The target is an MmcQ/YjbR family DNA-binding protein.

Target sequence: MKNRKEVIDYCMTFKDVYEDYPFHDENWTIMRCKDNKKIFACIFLRGDDIWVNIKASPEWIDFWRNAWSSVIPAYHMNKNHWNSLILNGVIPEQDIKRMIAESYDLVKPKGKQKSKRVTENR

Starting nanobody, numbered sequentially along the chain: QVQLVESGGGLVQPGRSLRLSCAASGYTISGEVMAWYRQAPGKQRELVASILTPRITKYADSVKGRFTISRDNGKNTVYLQMNSLKPEDTAVYYCNVAFKNYWGQGTQVTVSS

Computed backbone of the complex, before any changes:
Amino acid sequence: MKNRKEVIDYCMTFKDVYEDYPFHDENWTIMRCKDNKKIFACIFLRGDDIWVNIKASPEWIDFWRNAWSSVIPAYHMNKNHWNSLILNGVIPEQDIKRMIAESYDLVKPKGKQKSKRVTENR
Amino acid sequence: QVQLVESGGGLVQPGRSLRLSCAASGYTISGEVMAWYRQAPGKQRELVASILTPRITKYADSVKGRFTISRDNGKNTVYLQMNSLKPEDTAVYYCNVAFKNYWGQGTQVTVSS
Repeated sequence: MKNRKEVIDYCMTFKDVYEDYPFHDENWTIMRCKDNKKIFACIFLRGDDIWVNIKASPEWIDFWRNAWSSVIPAYHMNKNHWNSLILNGVIPEQDIKRMIAESYDLVKPKGKQKSKRVTENR
Repeated sequence: QVQLVESGGGLVQPGRSLRLSCAASGYTISGEVMAWYRQAPGKQRELVASILTPRITKYADSVKGRFTISRDNGKNTVYLQMNSLKPEDTAVYYCNVAFKNYWGQGTQVTVSS
């Protein structure tokens, strides 16, 4: 996963999301949840690479920063809650997808998910 | 039919060691981020250790230097070596595939004199 389109396409696999372009220069694609309008991914070109800002929980934010040199404290966002992913080939695609999915889960509306049953008695 | 089955818990005295195992079936854990959580009575569940590769691990501050997470992908199994156990380590320990709703039933660890 290395370009804006691939990242957008993956983000669009989640329920009830949309692209937003709140800045004049169109460099920043903001992925939001429809119901609460909260950001779960910011996609932008910086230098030669696509960067993605994603939210991470307190228990996982440092795990990812230590795992990959291209995962760093977020550019232009709260560094206590957000990481930047530099899509330069260092981060495996599976881990990029995991971090985006984590961000969506943290941000999404609470009432939108069907609860998984703890036990199946059928 | 994903199952994670923890084993190796028990009652031990302070300063002793235990080794927990988590065997996965119906799901291949190779390439996944695997984690151990624990929950003591009346407390929130907390992340104890996580592993992606043998070199990419993280530990809660309360267990650093005493606990070691490892994996054997050929056996589809994750381990938690717990050394120098303290009474505050008393909890139910759960194995989890991180970022997925795959949990074991847990194994009780009790550290008491």

All structures and binding effects described here are inferred by computation, not observed in experiments.

## Methionine at 50

The starting nanobody is our first reference. Its Ser50, in CDR2, rests against the target's Trp60, so what happens with methionine in place of Ser50?

Predicted binding is weaker, and the reference stays. The mutant has no reliable docked position. Methionine often pairs well with aromatic rings, but here it may need more room than serine leaves.

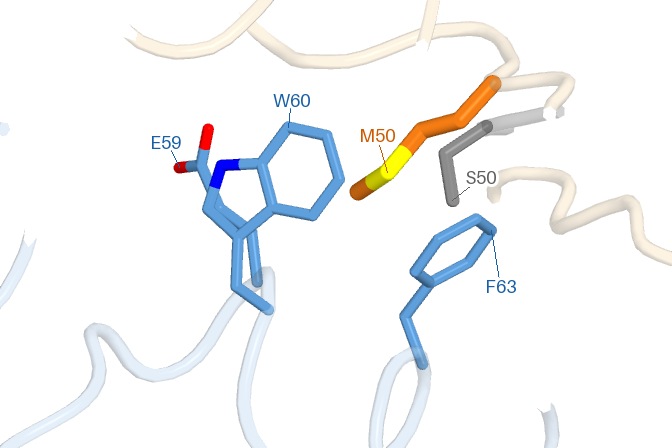
Methionine (orange) in place of Ser50 (gray), with the target's Glu59, Trp60 and Phe63 in blue. Throughout, dashed lines are the polar contacts of just the one model drawn; only those that persist from model to model count as bonds in the text.

## Isoleucine at 52

The binder's Leu52, also in CDR2, lies against the target's Trp68. Does isoleucine in place of Leu52 make a difference?

The mutation is predicted to be strongly deleterious, with no convincing complex, and is dropped. The two residues are isomers, but isoleucine branches nearer the backbone, which suggests that shape matters here beyond hydrophobicity.

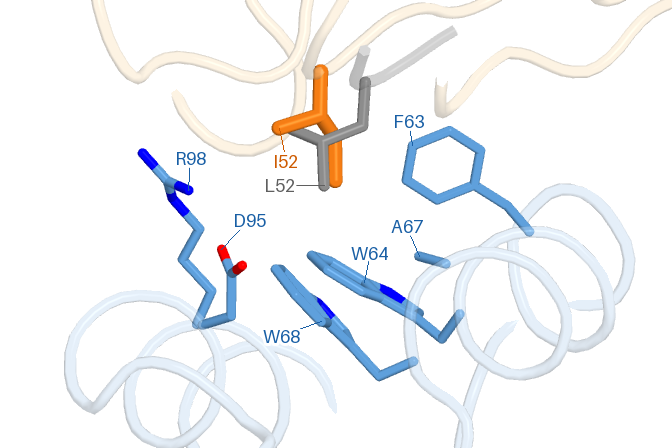
Isoleucine in place of Leu52, near the target's Trp64, Ala67 and Trp68.

## Methionine at 32

In CDR1, Glu32 forms a salt bridge with the target's Arg98. What follows from methionine in place of Glu32?

Predicted binding is much weaker, so glutamate stays. The mutant's placement is uncertain, but a neutral side chain cannot form the salt bridge, a likely reason for the loss.

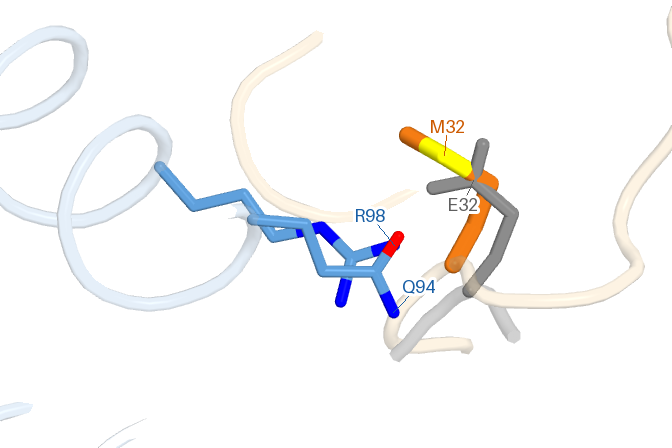
Methionine in place of Glu32, beside the target's Gln94 and Arg98.

## Aspartate at 52

How does the binder fare with aspartate in place of Leu52, its CDR2 contact with the target's Trp68?

The predicted effect is strongly negative, and leucine remains. No dependable pose emerges. Aspartate is shorter and costly to strip of water, so it probably makes a poor partner for the indole ring.

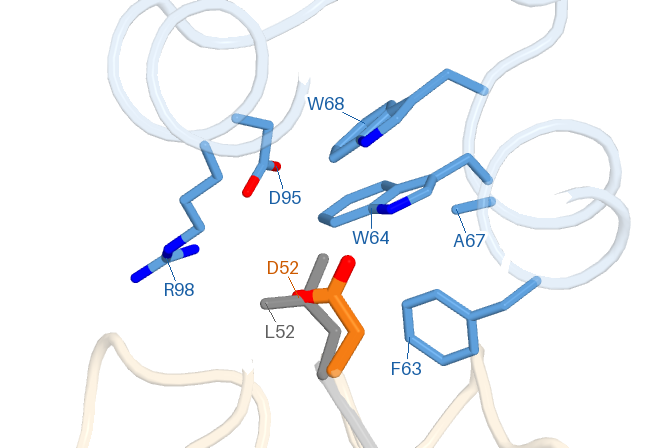
Aspartate in place of Leu52, overlaid on the reference pose near the target's Trp68, Asp95 and Arg98.

## Phenylalanine at 98, leucine at 99

In CDR3, Ala98 touches the target's Trp60, while Phe99 meets the target's Trp60, Trp64, Arg98 and Glu102. What comes of phenylalanine in place of Ala98 together with leucine in place of Phe99?

The pair is predicted to be beneficial, and this mutant becomes the reference. The binder's Phe98 takes over the contacts of the old ring, and Leu99 lies against the target's Arg98, Ala101 and Glu102. Keeping a ring by the tryptophans while covering more of the neighboring helix may explain the gain, though neither mutation is tested alone.

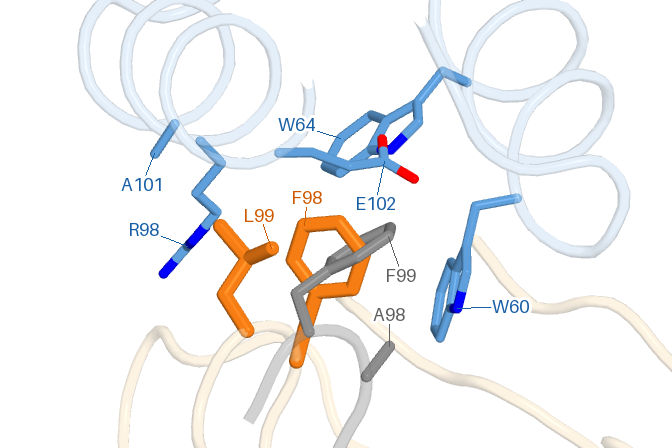
Phenylalanine in place of Ala98 and leucine in place of Phe99, with the target's Trp60, Trp64, Arg98, Ala101 and Glu102.

## Threonine at 31

Gly31 in CDR1 makes a backbone hydrogen bond to the target's Arg98. What does threonine in place of Gly31 do?

Predicted binding is stronger, and threonine is carried forward. The same hydrogen bond persists, so the contacts do not explain the gain. Threonine may hold the loop steadier than flexible glycine does.

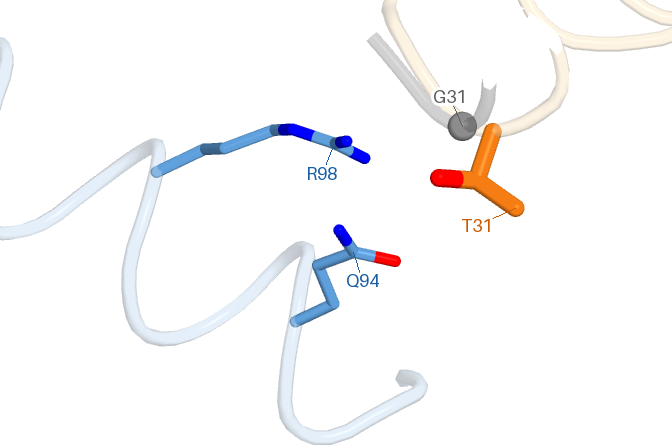
Threonine in place of Gly31, beside the target's Gln94 and Arg98.

## Leucine at 31

With that backbone bond to the target's Arg98 now made by threonine, what about leucine in place of Thr31?

This is predicted to be highly deleterious, and threonine stays. The mutant cannot be docked with confidence. Since glycine and threonine both support the bond, a larger, wholly nonpolar side chain may disturb the loop or suit these polar surroundings poorly.

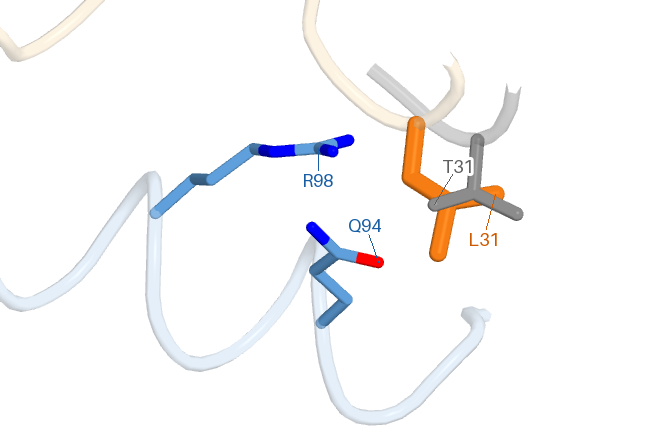
Leucine in place of Thr31, near the target's Gln94 and Arg98.

## Valine at 56

Ile56 in CDR2 touches the target's Phe63, Ala67 and Trp68. Does valine in place of Ile56 change anything?

The mutation is predicted to be neutral, so the reference keeps isoleucine. Valine, one carbon shorter, still meets Phe63 and Ala67 but no longer reaches Trp68. That contact apparently adds little from this position.

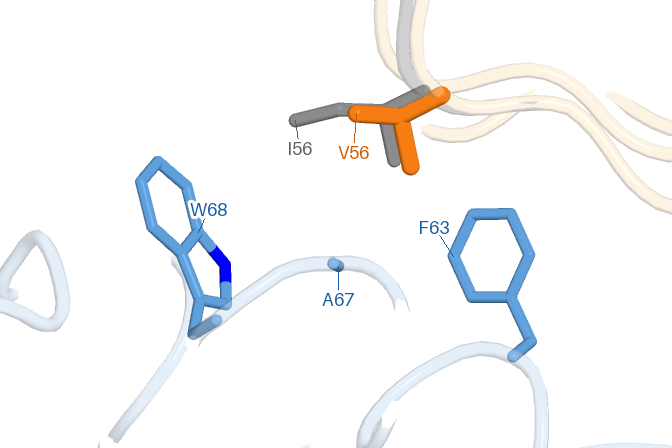
Valine in place of Ile56, with the target's Phe63, Ala67 and Trp68.

## Tryptophan at 33

Val33 in CDR1 sits among the target's Trp60, Phe63, Trp64 and Arg98. What is the effect of tryptophan in place of Val33?

Predicted binding is far weaker, with no trustworthy pose, and the mutant is set aside. Aromatic neighbors can favor another ring, but an indole is probably too bulky for the space between these.

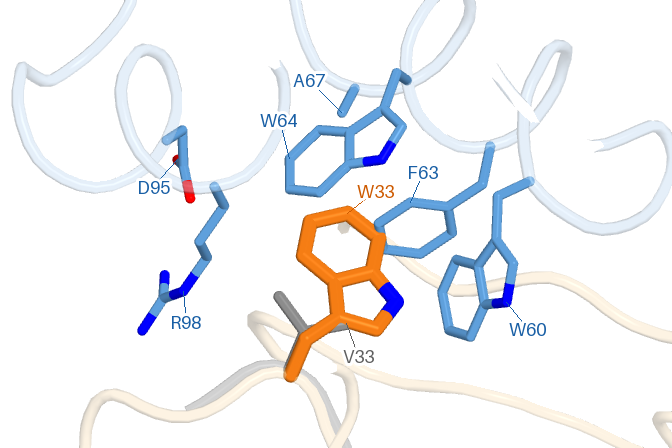
Tryptophan in place of Val33, overlaid on the reference pose among the target's Trp60, Phe63, Trp64 and Arg98.

## Lysine at 32, leucine at 56

The binder's Glu32 pairs with the target's Arg98, and its Ile56 touches the target's Phe63, Ala67 and Trp68. What if we put lysine in place of Glu32 and leucine in place of Ile56?

The predicted effect is large and negative, and neither mutation is kept. The binding geometry is unresolved. Lysine would bring a positive charge toward arginine, consistent with the earlier cost of removing glutamate, but leucine's share cannot be separated.

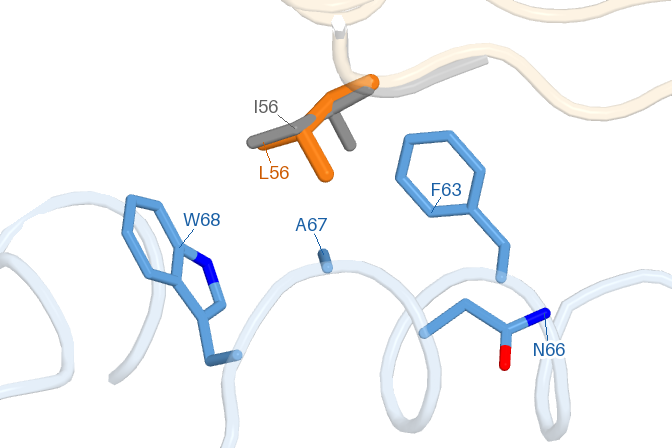
Leucine in place of Ile56, overlaid on the reference pose near the target's Phe63, Ala67 and Trp68.

## Serine at 56, valine at 98 and 99

The binder's Ile56 covers the target's Phe63, Ala67 and Trp68, while Phe98 and Leu99 together span the target's Trp60, Trp64, Arg98, Ala101 and Glu102. How do serine in place of Ile56, valine in place of Phe98 and valine in place of Leu99 act together?

They are predicted to be severely deleterious, leaving the reference unchanged. No reliable complex is found. All three side chains shrink, so lost hydrophobic packing is a plausible cause, though no single mutation can be blamed.

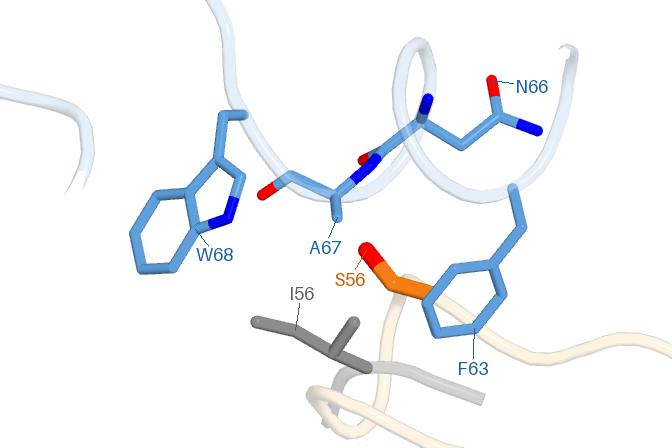
Serine in place of Ile56, with the target's Phe63, Asn66, Ala67 and Trp68.

## Arginine at 52

Returning to the CDR2 residue against the target's Trp68, what does arginine in place of Leu52 bring?

Predicted binding is much weaker, and the mutant, which docks ambiguously, is dropped. Arginine can stack on tryptophan, yet here it fares poorly, like aspartate and isoleucine. The site seems to depend on leucine's particular nonpolar shape.

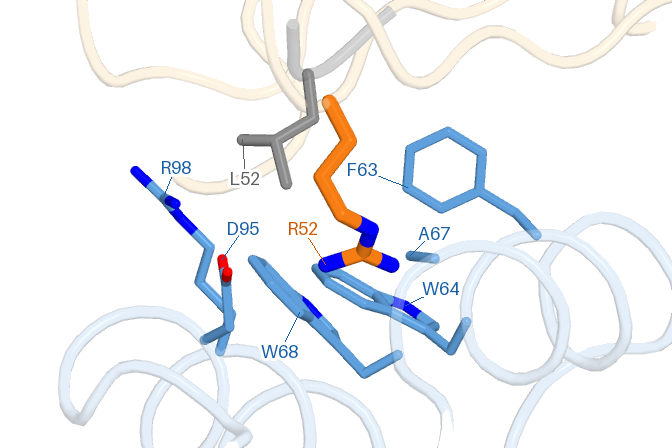
Arginine in place of Leu52, overlaid on the reference pose near the target's Trp68, Asp95 and Arg98.

## Lysine at 99

Leu99 in CDR3 rests on the target's Arg98, Ala101 and Glu102. How does lysine in place of Leu99 compare?

The predicted effect is strongly negative, so leucine stays. There is no clear pose to inspect. Lysine could in principle pair with Glu102, but it would also approach the target's Arg98 and give up a branched nonpolar contact.

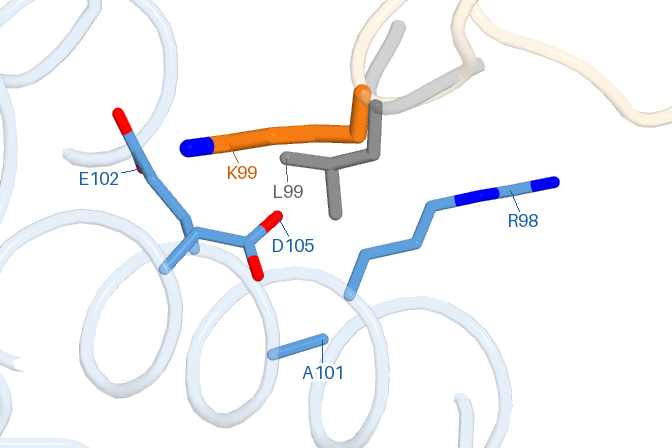
Lysine in place of Leu99, overlaid on the reference pose near the target's Arg98, Ala101, Glu102 and Asp105.

## Leucine at 98, tyrosine at 99

The binder's Phe98 meets the target's Trp60, Trp64, Arg98 and Glu102, and Leu99 touches the last two plus Ala101. What results from leucine in place of Phe98 and tyrosine in place of Leu99?

Predicted binding is far weaker, and both mutations are discarded. Leu98 reaches only the two tryptophans. Tyr99 makes the contacts phenylalanine had and hydrogen-bonds to Trp64, but nothing replaces the Ala101 contact. Elsewhere, the binder's Val33, Ser50 and Lys58 lose touch with the target's Arg98, Phe63 and Asp62, respectively. The ring's new location may shift the whole binder, outweighing the added bond.

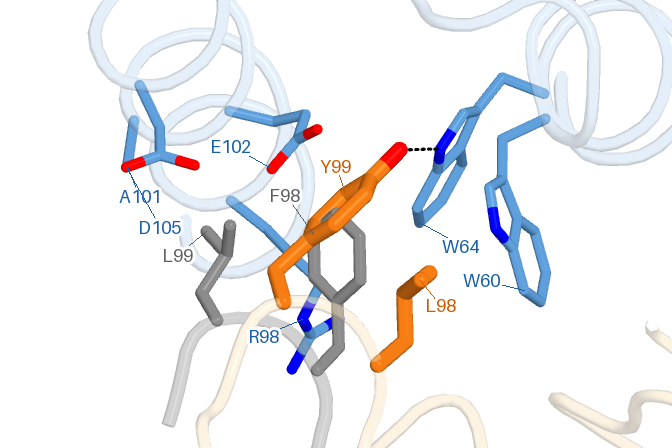
Leucine in place of Phe98 and tyrosine in place of Leu99, with the target's Trp60, Trp64, Arg98 and Glu102.

## Leucine at 33 and 34, arginine at 58

In CDR1, Val33 touches the target's Trp60, Phe63, Trp64 and Arg98, while Met34 has no consistent target contact. Lys58 in CDR2 lies against the target's Asp62 and Phe63. What happens with leucine in place of Val33, leucine in place of Met34 and arginine in place of Lys58?

The combination is predicted to be beneficial and becomes the reference. Leu33 keeps the three aromatic contacts, Leu34 makes no steady contact, and Arg58 has lysine's partners. Both Leu33 and Leu99 are now out of touch with the target's Arg98. Leucine may fill the aromatic site better than valine without tryptophan's bulk, but the contacts show no clear gain, and the credit cannot be divided.

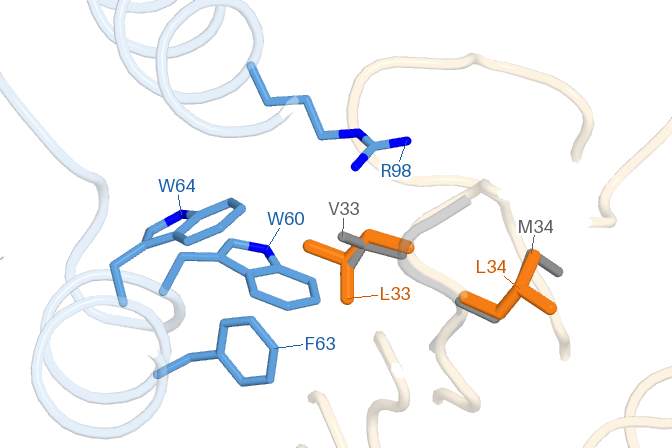
Leucine in place of both Val33 and Met34, with the target's Trp60, Phe63, Trp64 and Arg98.

## Serine at 35

Ala35, at the end of CDR1, touches the target's Trp60. What is the consequence of serine in place of Ala35?

The predicted effect is positive, and serine joins the reference. It only grazes Trp60, and the binder's framework residue Leu47 loses its contact with that ring. These changes offer no evident explanation for the improvement.

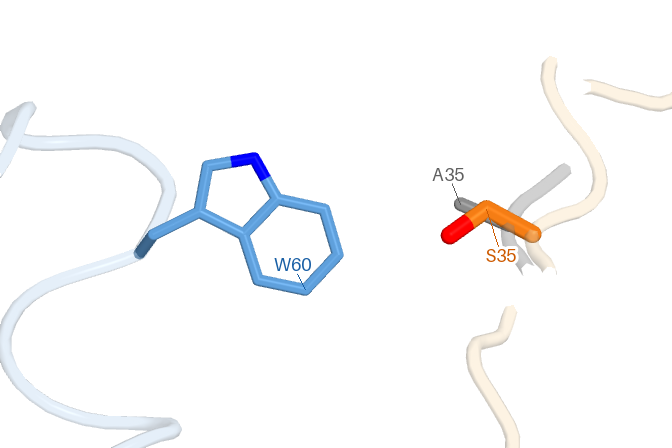
Serine in place of Ala35, beside the target's Trp60.

## Tryptophan at 52

The binder's Leu52 now touches the target's Asp95 as well as Trp68. How does tryptophan in place of Leu52 turn out?

It is predicted to be strongly deleterious and is not kept. The complex is again poorly defined. The large ring may crowd the site, further suggesting a close fit around leucine.

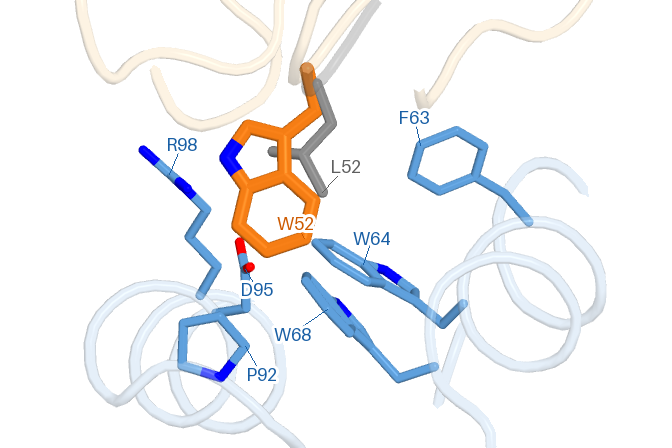
Tryptophan in place of Leu52, overlaid on the reference pose near the target's Trp64, Trp68 and Asp95.

## Tryptophan at 56

And what of tryptophan in place of Ile56, the CDR2 residue against the target's Phe63, Ala67 and Trp68?

Predicted binding is much weaker, so isoleucine remains. Tryptophan keeps Phe63 and Ala67 but trades Trp68 for the target's Asn66. Valine lost Trp68 without penalty, so the ring's bulk or shape is the likelier problem.

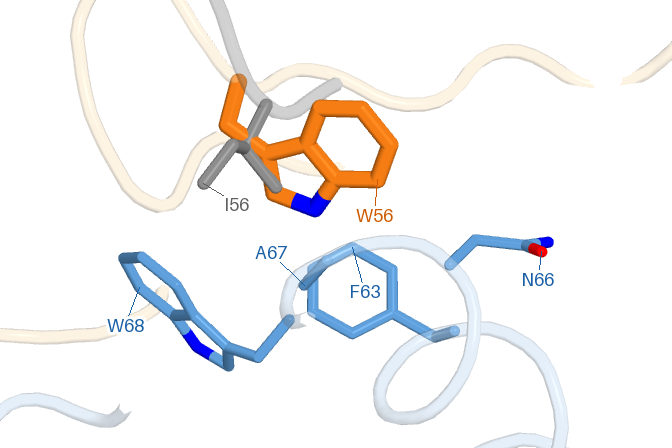
Tryptophan in place of Ile56, with the target's Phe63, Asn66, Ala67 and Trp68.

## Asparagine at 31, histidine at 32, tyrosine at 98

The binder's Thr31 and Glu32 both hold the target's Arg98, which Phe98 also touches along with Trp60, Trp64 and Glu102. What do asparagine in place of Thr31, histidine in place of Glu32 and tyrosine in place of Phe98 do together?

Their predicted effect is strongly negative, with no credible pose, and the reference stands. Histidine removes the negative charge, as in the other unfavorable mutants at 32, although the two accompanying mutations may also contribute.

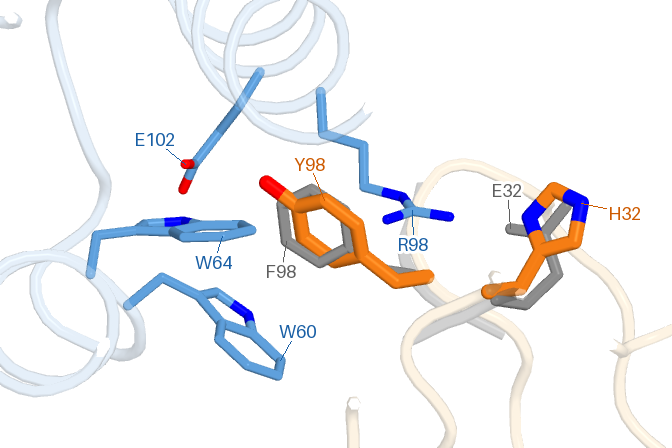
Histidine in place of Glu32 and tyrosine in place of Phe98, overlaid on the reference pose with the target's Trp60, Trp64, Arg98 and Glu102.

## The resulting design

The best design is the reference reached with serine at 35: QVQLVESGGGLVQPGRSLRLSCAASGYTISTELLSWYRQAPGKQRELVASILTPRITRYADSVKGRFTISRDNGKNTVYLQMNSLKPEDTAVYYCNVFLKNYWGQGTQVTVSS

It carries Thr31, Leu33, Leu34, Ser35, Arg58, Phe98 and Leu99. Its predicted binding is far stronger than the starting nanobody's, and its interface is modelled with confidence.

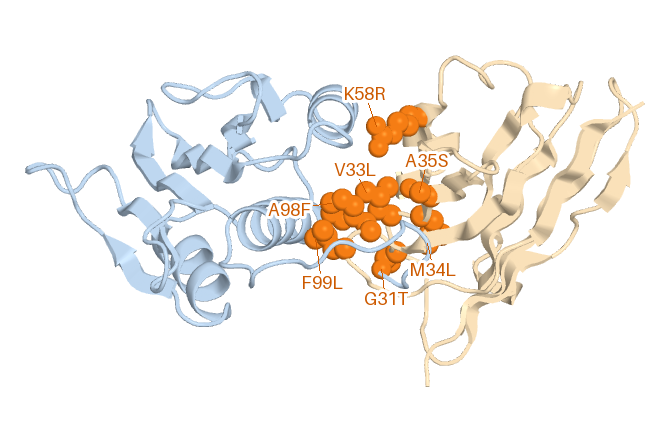
The final complex, with the target in pale blue, the binder in pale orange and side chains that differ from the start as orange spheres.

What, then, does this target want? The predictions favor closely fitted nonpolar side chains over its Trp60, Phe63, Trp64 and Trp68. On the binder, that means leucine at 33 and 52, isoleucine or valine at 56, and phenylalanine at 98, with Leu99 extending to the target's Ala101 and Glu102. Serine is favored at 35 and 50.

Polar contacts complete the modelled interface. The binder's Glu32 and the backbone of Thr31 hold the target's Arg98. The binder's framework Tyr37 hydrogen-bonds to the target's Glu59, and its Arg58 now bonds to that residue's backbone while lying against Trp60 and Phe63.

The predictions argue against removing the negative charge at binder position 32, placing tryptophan at 33, 52 or 56, introducing charge at 52 or lysine at 99, and shrinking several nonpolar contacts at once. They also disfavor leucine at 31, methionine at 50 and even isoleucine at 52, where shape appears to matter as much as chemistry.